The starting design is a 123-residue nanobody that sits across helices and strands of PqqD, a peptide chaperone of pyrroloquinoline quinone biosynthesis from Alphaproteobacteria.

Target: MTPDATGDRIPVIPRGVRRHHDGVRGQEVLLGPERALMLDQTAVAILAAVDGARSLADIAGHLSATYNAPRDVIEPDVIAFLDGLADQMLITYA

Starting design: EVQLLESGGGEVQPGGSLRLSCAASGFTFSTAYMSWYRQAPGKQREWVSTILPDGSTLYAESVKGRFTISRDNAKNTLYLQMSSLRAEDTAVYYCATRIFIEEDGWAYFNSYWGQGTLVTVKP

Backbone model:
Amino acid sequence: MTPDATGDRIPVIPRGVRRHHDGVRGQEVLLGPERALMLDQTAVAILAAVDGARSLADIAGHLSATYNAPRDVIEPDVIAFLDGLADQMLITYA
Amino acid sequence: EVQLLESGGGEVQPGGSLRLSCAASGFTFSTAYMSWYRQAPGKQREWVSTILPDGSTLYAESVKGRFTISRDNAKNTLYLQMSSLRAEDTAVYYCATRIFIEEDGWAYFNSYWGQGTLVTVKP
Repeated sequence: MTPDATGDRIPVIPRGVRRHHDGVRGQEVLLGPERALMLDQTAVAILAAVDGARSLADIAGHLSATYNAPRDVIEPDVIAFLDGLADQMLITYA
Repeated sequence: EVQLLESGGGEVQPGGSLRLSCAASGFTFSTAYMSWYRQAPGKQREWVSTILPDGSTLYAESVKGRFTISRDNAKNTLYLQMSSLRAEDTAVYYCATRIFIEEDGWAYFNSYWGQGTLVTVKP
């Protein structure tokens, strides 16, 4: 990862990683090859904005508009979450 | 167990300076995103600043040029240097991080918060 391109990076859900709805518990999970991650509402919203074309900055802007929340409140959460997923090999950057 | 302990709050006159510290334990500090938040009386908690593992920094517009976030990975300590303080900076300041944990075969991306330290800028 490059520190100067934080907002310009484009996250991609890699092959072998998918969202899954647990019908028994009514909860979303992110399934990877070797682990599953429980998703809260914020995580679901962020992942729903990951389309392989939006940059981190675009995702933050999209969520800010969707939820009527200040961009600078949302952007750090988006960065921390998606970089955390990248460290866990559940997201890659194009 | 993840623990975050803030210190350095106090009373200060407008235009003054304070340095907040956050002692961290129970996780790998050097690879974590670390943040400061604040909450003024009667208001919602607001993001102030974040420092990335590589040392990159992000600031809320209201504090840019006045506040400086930094970290000392050898001491597992996060800092916030506050300068040119104004009355609207009066708040409880919280250290925060969000990290992955595992429980019962599941991974979670959990938030952790300190107890807060009060900064009062006198009128």

All structures and effects on binding are a model's predictions, presumably reasonable but not measured. Numbering is sequential along each chain, not by an antibody scheme.

In the binder's CDR3, Ala107 pairs its backbone with the target strand at Ala36 and Met38, flanked by Trp106 and Tyr108. Binder Phe100 and Phe109 rest against a target helix, while Arg98 and Glu102 form salt bridges with target Asp40 and Arg35, respectively. Binder Tyr33 in CDR1 hydrogen-bonds to target Asp83, and framework Trp47 meets target Asp72 and Pro76. Each step mutates the template, meaning the best design so far.

Step 1 changes alanine 107 to leucine, where the small methyl side chain touches target Leu37. The mutation is predicted to boost binding and enters the template. Leucine keeps the backbone pairing and also reaches target Arg35 and Gln88, probably filling space that alanine leaves empty. Binder Glu61 gains a backbone hydrogen bond to target Asp72.

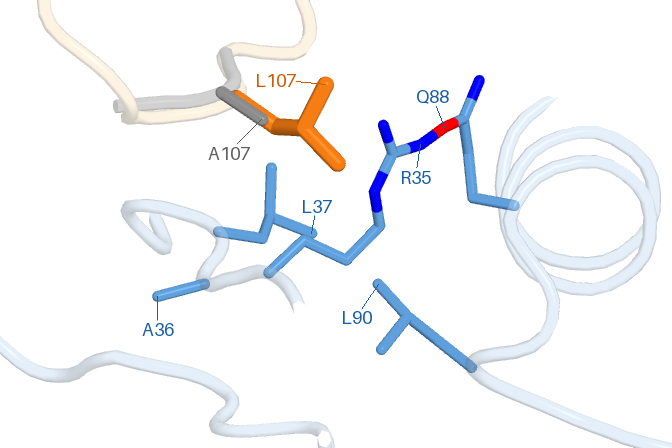
Alanine 107 (gray) to leucine (orange), with target Arg35, Leu37 and Gln88 in blue. Here and below, any dashes link polar atoms that lie close in one sampled model; some don't hold up in repeat predictions, and the text doesn't count them.

Step 2 mutates threonine 50 to glutamate, leucine 52 to valine and threonine 57 to alanine in CDR2. Thr50 rests on target Pro76, Leu52 grazes target Thr6 and Ile79, and Thr57 has no lasting contact. The set is predicted to destabilize the complex greatly. No reliable pose emerges, perhaps because a charge is poorly accommodated against the nonpolar proline.

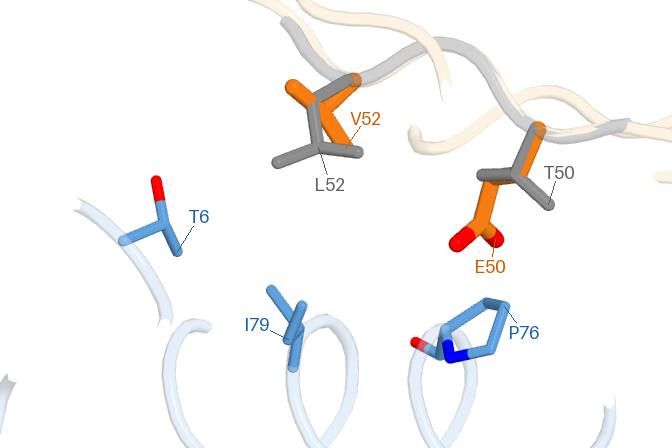
Threonine 50 to glutamate and leucine 52 to valine, overlaid on the template near target Pro76 and Ile79.

Step 3 shortens glutamate 102 to aspartate. In the template this residue only brushes target Arg35. Binding is predicted to diminish sharply, and the binder's placement becomes uncertain. The shorter acid may fall short of the arginine, but so light a contact hardly explains the size of the loss.

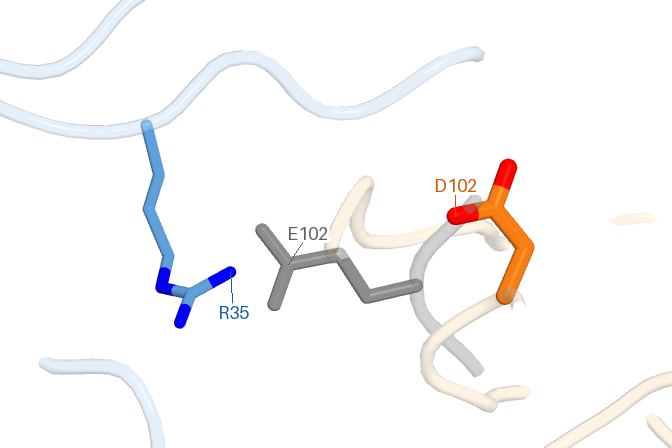
Glutamate 102 to aspartate, beside target Arg35.

Step 4 takes phenylalanine 109 to isoleucine, replacing a ring that lies on target Ala80 and Phe81. This is predicted to destabilize the complex. Isoleucine meets target Leu37 and Phe81 but misses Ala80, and binder Thr50 and Glu61 lose their contacts. A branched chain probably covers the helix less well than a ring.

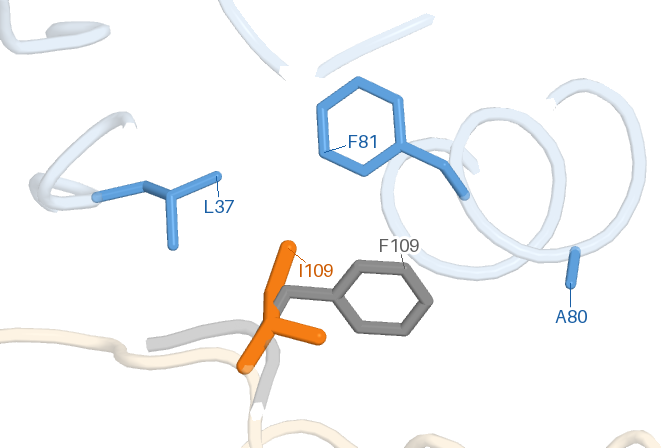
Phenylalanine 109 to isoleucine, with target Leu37, Ala80 and Phe81.

Step 5 changes aspartate 54 to leucine at a CDR2 position that skims target Thr6. Predicted binding is essentially unchanged, so the template stays. Leucine finds no steady partner, which suggests a peripheral position, although binder Ser56 gains a hydrogen bond to target Asp4.

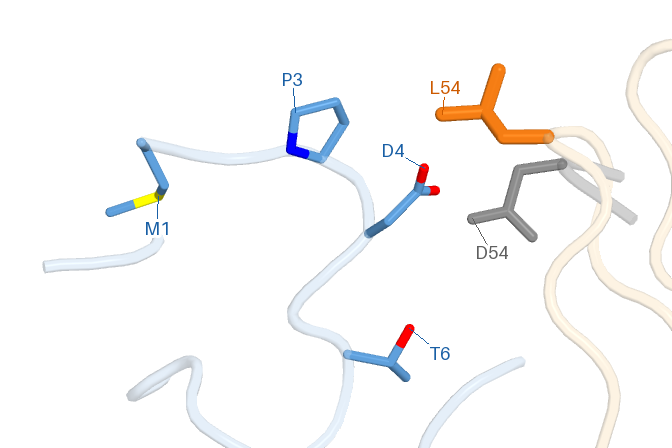
Aspartate 54 to leucine, near target Asp4 and Thr6.

Step 6 combines serine 56 to glutamine, arginine 98 to serine and phenylalanine 100 to tryptophan. Ser56 has no steady partner, Arg98 pairs with target Asp40, and Phe100 nestles among target Leu37, Phe81, Gly84, Leu85 and Gln88. Together they are predicted to diminish binding severely. The model cannot settle on a pose; removal of the salt bridge and crowding by the larger ring are both plausible causes.

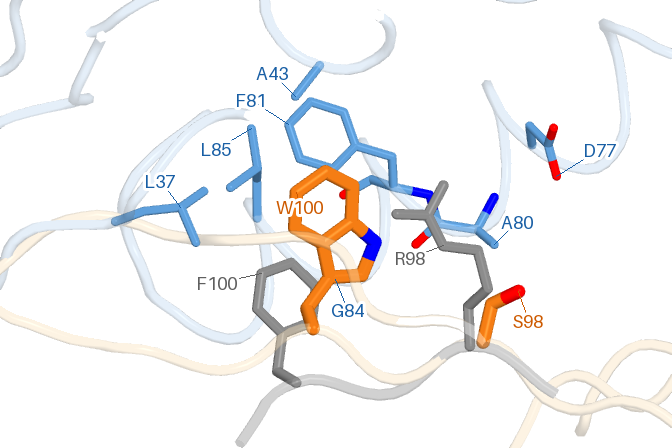
Phenylalanine 100 to tryptophan and arginine 98 to serine, overlaid on the template near target Leu37, Phe81 and Gly84.

Step 7 mutates leucine 58 to aspartate, leucine 107 to asparagine and phenylalanine 109 to histidine. On the target, the first covers Pro76, the second Arg35, Leu37 and Gln88, and the third Ala80 and Phe81. The complex is predicted to be strongly destabilized, with no dependable pose. Making these nonpolar side chains polar probably removes much of the benefit of burying them.

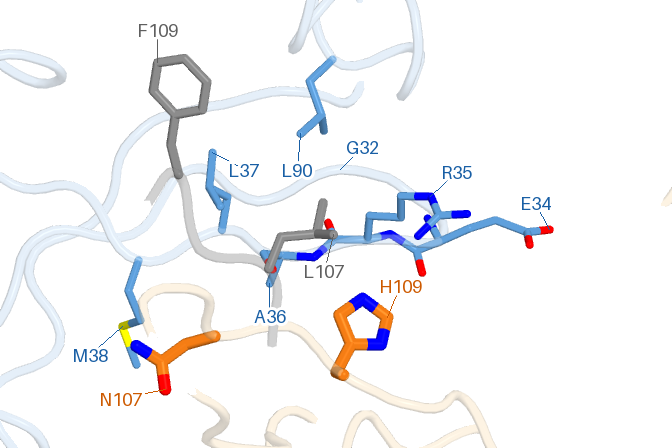
Leucine 107 to asparagine and phenylalanine 109 to histidine, with target Arg35, Leu37 and Met38.

Step 8 changes tyrosine 33 to glutamate, glycine 105 to aspartate and phenylalanine 109 to arginine. Tyr33 lies on target Ile79, Ala80 and Asp83, Gly105 grazes target Ala36, and Phe109 covers target Ala80 and Phe81. Predicted binding diminishes steeply, and the interface cannot be placed reliably. An acid facing target Asp83 and a charge on the nonpolar patch could each contribute.

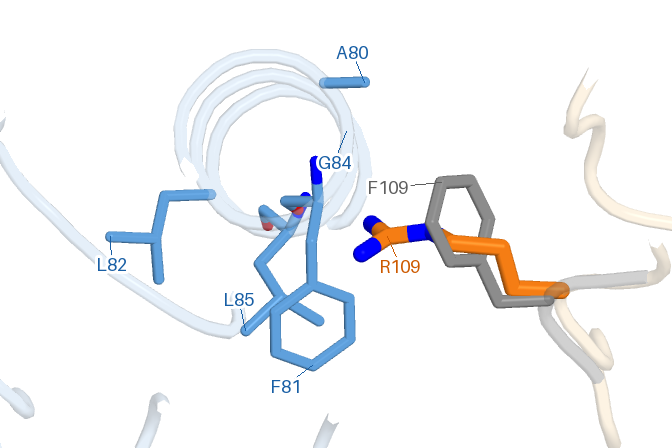
Phenylalanine 109 to arginine, overlaid on the template near target Ala80 and Phe81.

Step 9 tries phenylalanine 109 to valine, again over target Ala80 and Phe81. The mutation is predicted to diminish binding. Valine only brushes target Leu37 and Phe81, apparently too short to fill the space, and binder Thr50 loses its hold on target Pro76.

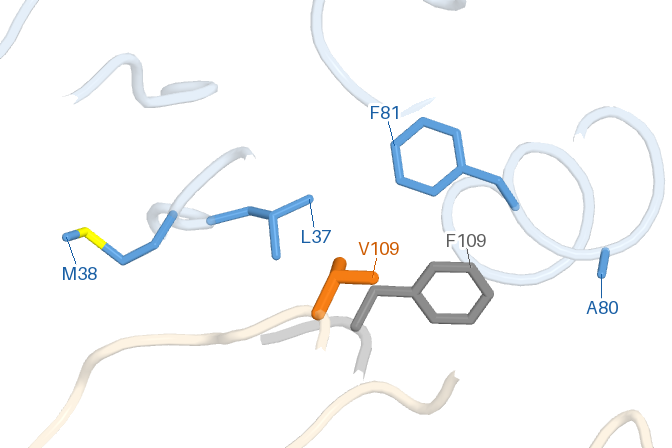
Phenylalanine 109 to valine, with target Leu37, Ala80 and Phe81.

Step 10 combines aspartate 54 to tyrosine, leucine 58 to tyrosine and phenylalanine 100 to methionine. Asp54 skims target Thr6, Leu58 rests on target Pro76, and Phe100 sits between target Leu37 and the helix around Gly84. The set is predicted to stabilize the complex greatly and becomes the template. Tyr58 spans target Asp72, Glu75 and Pro76 and hydrogen-bonds to Glu75, while binder Lys64 gains a salt bridge to target Asp72. Tyr54 has no lasting contact, Met100 keeps only target Gly84 and Gln88, and binder Trp47 and Glu61 let go of target Pro76 and Asp72, respectively. The contacts around Tyr58 may explain the gain, though this step does not isolate them.

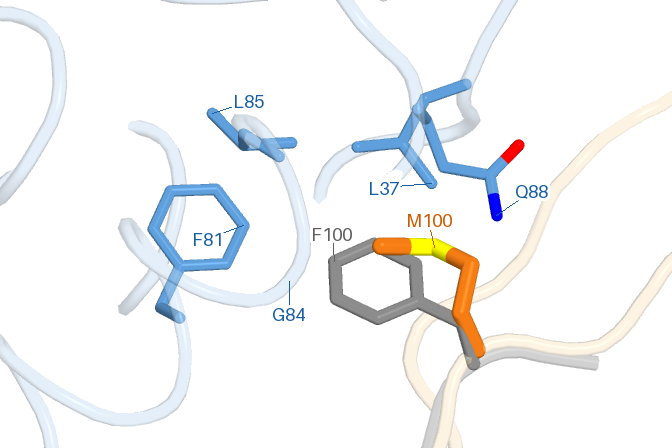
Phenylalanine 100 to methionine, with target Leu37, Gly84 and Gln88.

Step 11 mutates threonine 50 to isoleucine, tyrosine 54 to asparagine and phenylalanine 109 to tyrosine. Thr50 touches target Pro76, Tyr54 is unengaged, and Phe109 covers target Ala80 and Phe81. The prediction is a destabilized complex. Ile50 keeps the proline contact and Asn54 grazes target Thr6, but Tyr109 loses target Ala80. Binder Tyr58 also loses target Asp72 and its hydrogen bond to Glu75. The added hydroxyl at 109 may suit the nonpolar patch poorly.

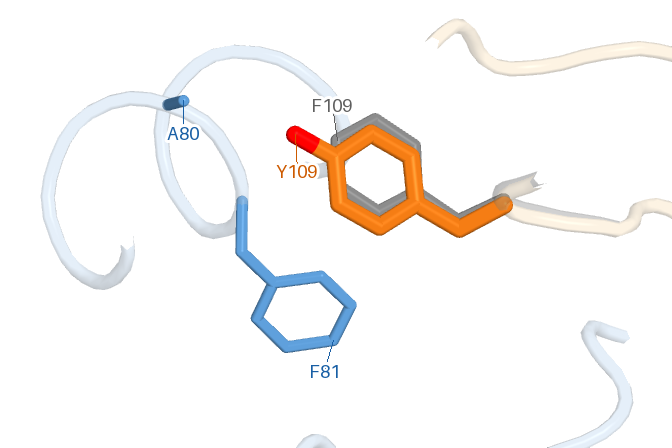
Phenylalanine 109 to tyrosine, against target Ala80 and Phe81.

Step 12 enlarges phenylalanine 109 to tryptophan over the same two target residues. Predicted stability holds about level, and the template keeps phenylalanine. Tryptophan retains both contacts, suggesting that either broad aromatic face can cover this patch.

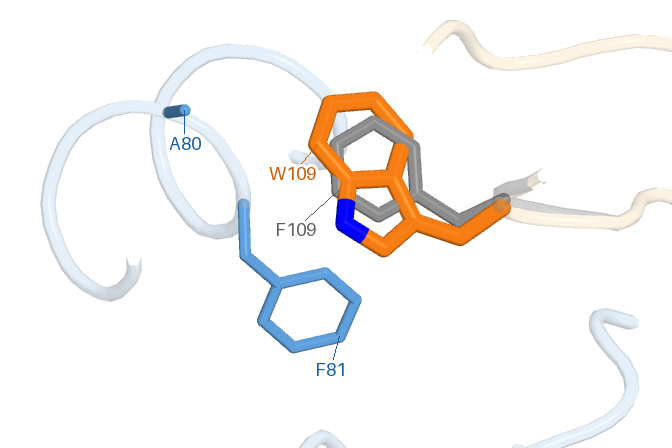
Phenylalanine 109 to tryptophan, against target Ala80 and Phe81.

Step 13 changes arginine 98 to tyrosine at the salt bridge with target Asp40. This single mutation is predicted to diminish binding greatly. Tyrosine makes no lasting contact, and binder Phe109 slips off target Ala80. The charge pair probably both attracts the target and helps seat CDR3.

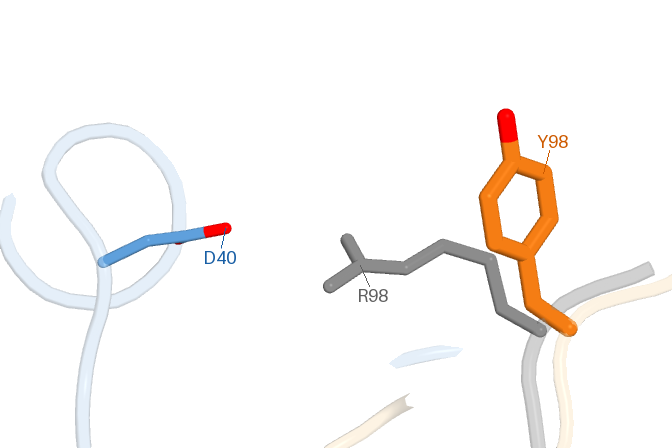
Arginine 98 to tyrosine, near target Asp40.

Step 14 takes leucine 52 to lysine, tyrosine 58 to leucine and tyrosine 108 to arginine. Leu52 touches target Ile79, Tyr58 spans target Asp72, Glu75 and Pro76, and Tyr108 lies on target Met38. A large destabilization is predicted. Lys52 only grazes its partner, Leu58 keeps just the proline, and Arg108 still meets the methionine. Binder Lys64 loses its salt bridge, and Tyr33 and Met100 lose some packing. New charges against nonpolar target residues may be part of the cost.

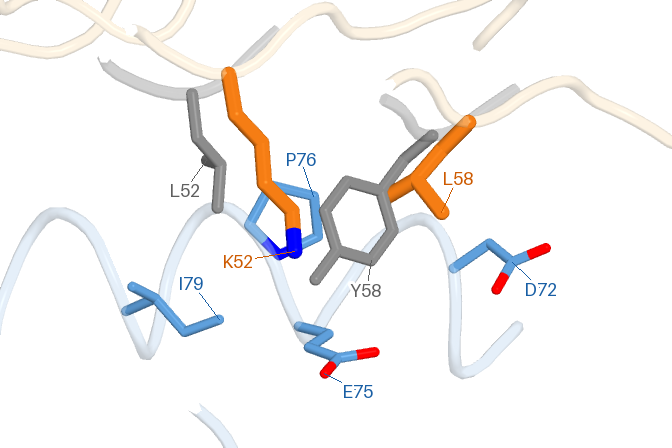
Tyrosine 58 to leucine and leucine 52 to lysine, with target Glu75, Pro76 and Ile79.

Step 15 combines tyrosine 33 to histidine, tyrosine 58 to leucine and tryptophan 106 to phenylalanine. On the target, the first touches Ile79, Ala80 and Asp83, the second Asp72, Glu75 and Pro76, and the third Val29, Ala36 and Met38. Binding is predicted to stay much the same, and the template is retained. His33 preserves the hydrogen bond to target Asp83, and Phe106 trades target Val29 for Arg25. Leu58 keeps only target Pro76, and binder Lys64 loses its salt bridge. New contacts from binder Trp47 to target Pro76 and binder Ser56 to target Asp4 may compensate.

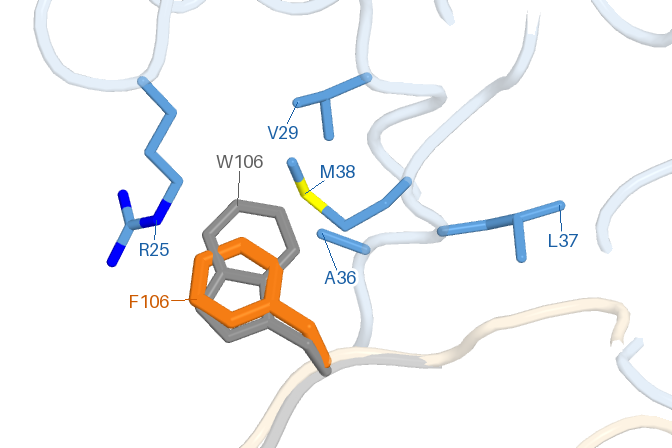
Tryptophan 106 to phenylalanine, with target Arg25, Val29, Ala36 and Met38.

Step 16 repeats phenylalanine 109 to valine on the current template, where the ring still covers target Ala80 and Phe81. It is again predicted to destabilize the complex. Valine holds only Phe81, consistent with too little reach. Binder Met100 picks up target Leu37, while binder Tyr33 loses its packing against target Asp83.

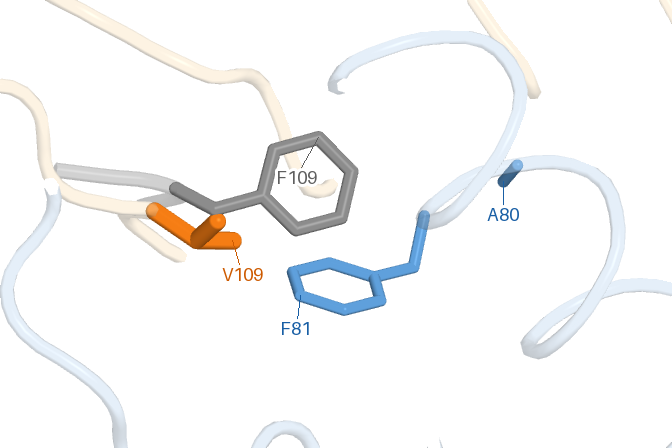
Phenylalanine 109 to valine, beside target Ala80 and Phe81.

Step 17 mutates methionine 100 to asparagine, where the side chain lies along target Gly84 and Gln88. Binding is predicted to diminish sharply. Asparagine hydrogen-bonds to the Gly84 backbone but gives up the packing; glycine exposes a flat stretch of helix that probably prefers nonpolar cover. Binder Tyr58 also loses its hydrogen bond, and binder Glu61 comes near the like charge of target Asp72.

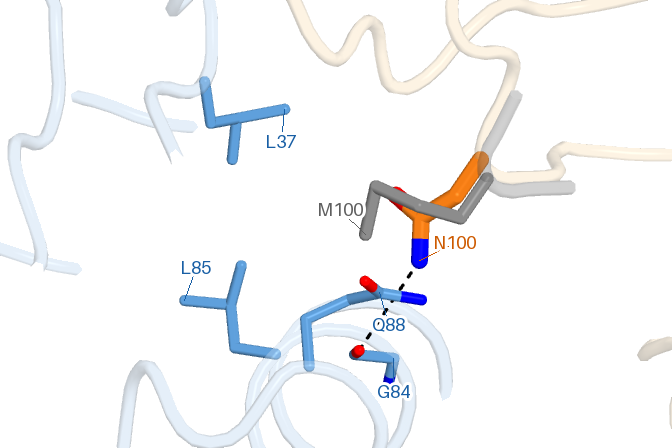
Methionine 100 to asparagine, with target Gly84 and Gln88.

Step 18 changes tyrosine 58 to leucine, glycine 105 to aspartate and tyrosine 108 to arginine. Tyr58 holds target Asp72, Glu75 and Pro76, Gly105 has no steady partner, and Tyr108 covers target Met38. The trio is predicted to destabilize the complex heavily. Leu58 retains only the proline, binder Lys64 loses its salt bridge, Asp105 stays unengaged, and Arg108 remains on the methionine. Since Leu58 is tolerated in step 15, suspicion falls on the new charges, although their contacts do not show why.

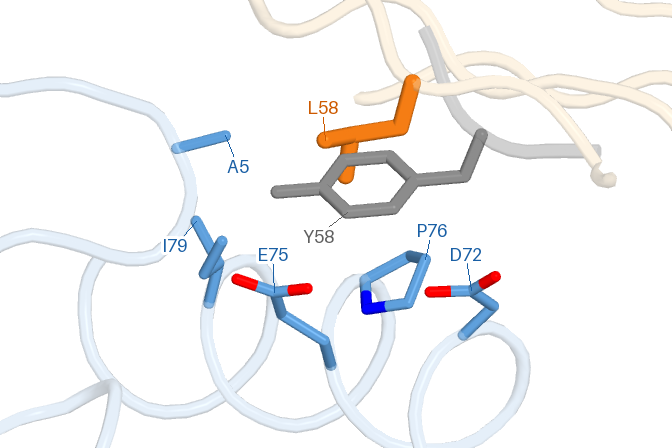
Tyrosine 58 to leucine, with target Asp72, Glu75 and Pro76.

Step 19 returns methionine 100 to phenylalanine over target Gly84 and Gln88. Little change in binding is predicted, so methionine stays. The ring adds target Leu37, Phe81 and Leu85 without evident benefit, which suggests that the gain in step 10 comes from the CDR2 mutations.

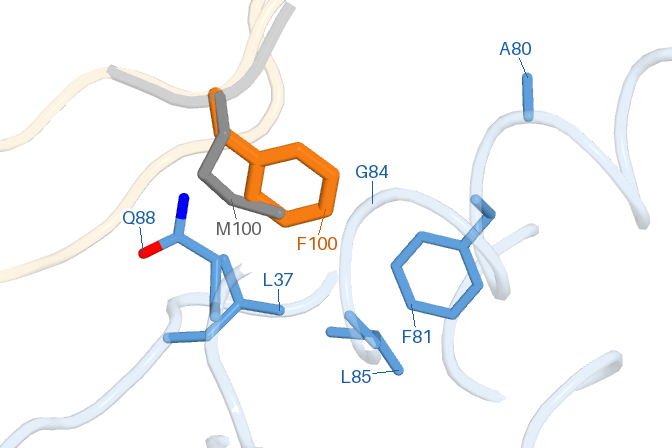
Methionine 100 to phenylalanine, among target Leu37, Phe81, Gly84, Leu85 and Gln88.

The best design overall is the template from step 10, carrying Tyr54, Tyr58, Met100 and Leu107. It is predicted to bind far better than the start.

Final design: EVQLLESGGGEVQPGGSLRLSCAASGFTFSTAYMSWYRQAPGKQREWVSTILPYGSTYYAESVKGRFTISRDNAKNTLYLQMSSLRAEDTAVYYCATRIMIEEDGWLYFNSYWGQGTLVTVKP

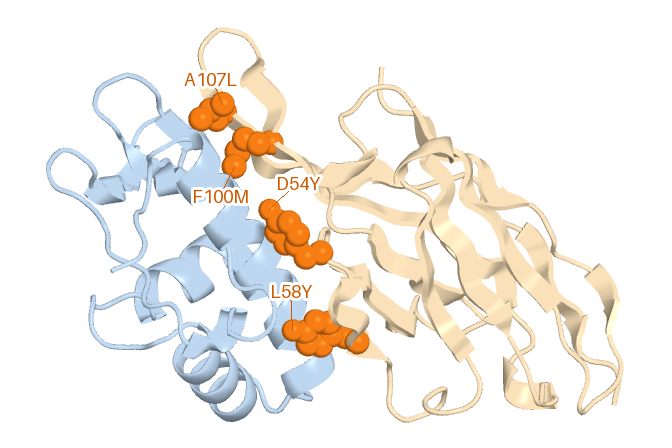
The final complex, with the target pale blue, the binder pale orange and side chains that differ from the start as orange spheres.

Against this target, the predictions favor a CDR3 that pairs with the target strand at Ala36 and Met38 and lays nonpolar side chains around it. On the binder, that means leucine over alanine at 107, aromatics at 106 and 108, methionine or phenylalanine at 100, and phenylalanine or tryptophan at 109. They also favor Arg98 opposite target Asp40 and the full length of Glu102 near target Arg35. Along the target helix, they prefer a hydrogen-bonding ring at binder position 33, uncharged residues at 50 and 52, and probably tyrosine at 58, while 54 appears to matter little. The changes they disfavor are small branched side chains at 109, asparagine at 100, aspartate at 102 and loss of the charge at 98. Judging only from combined mutations, charges facing target Met38, Pro76, Ile79 or Phe81 are also best avoided.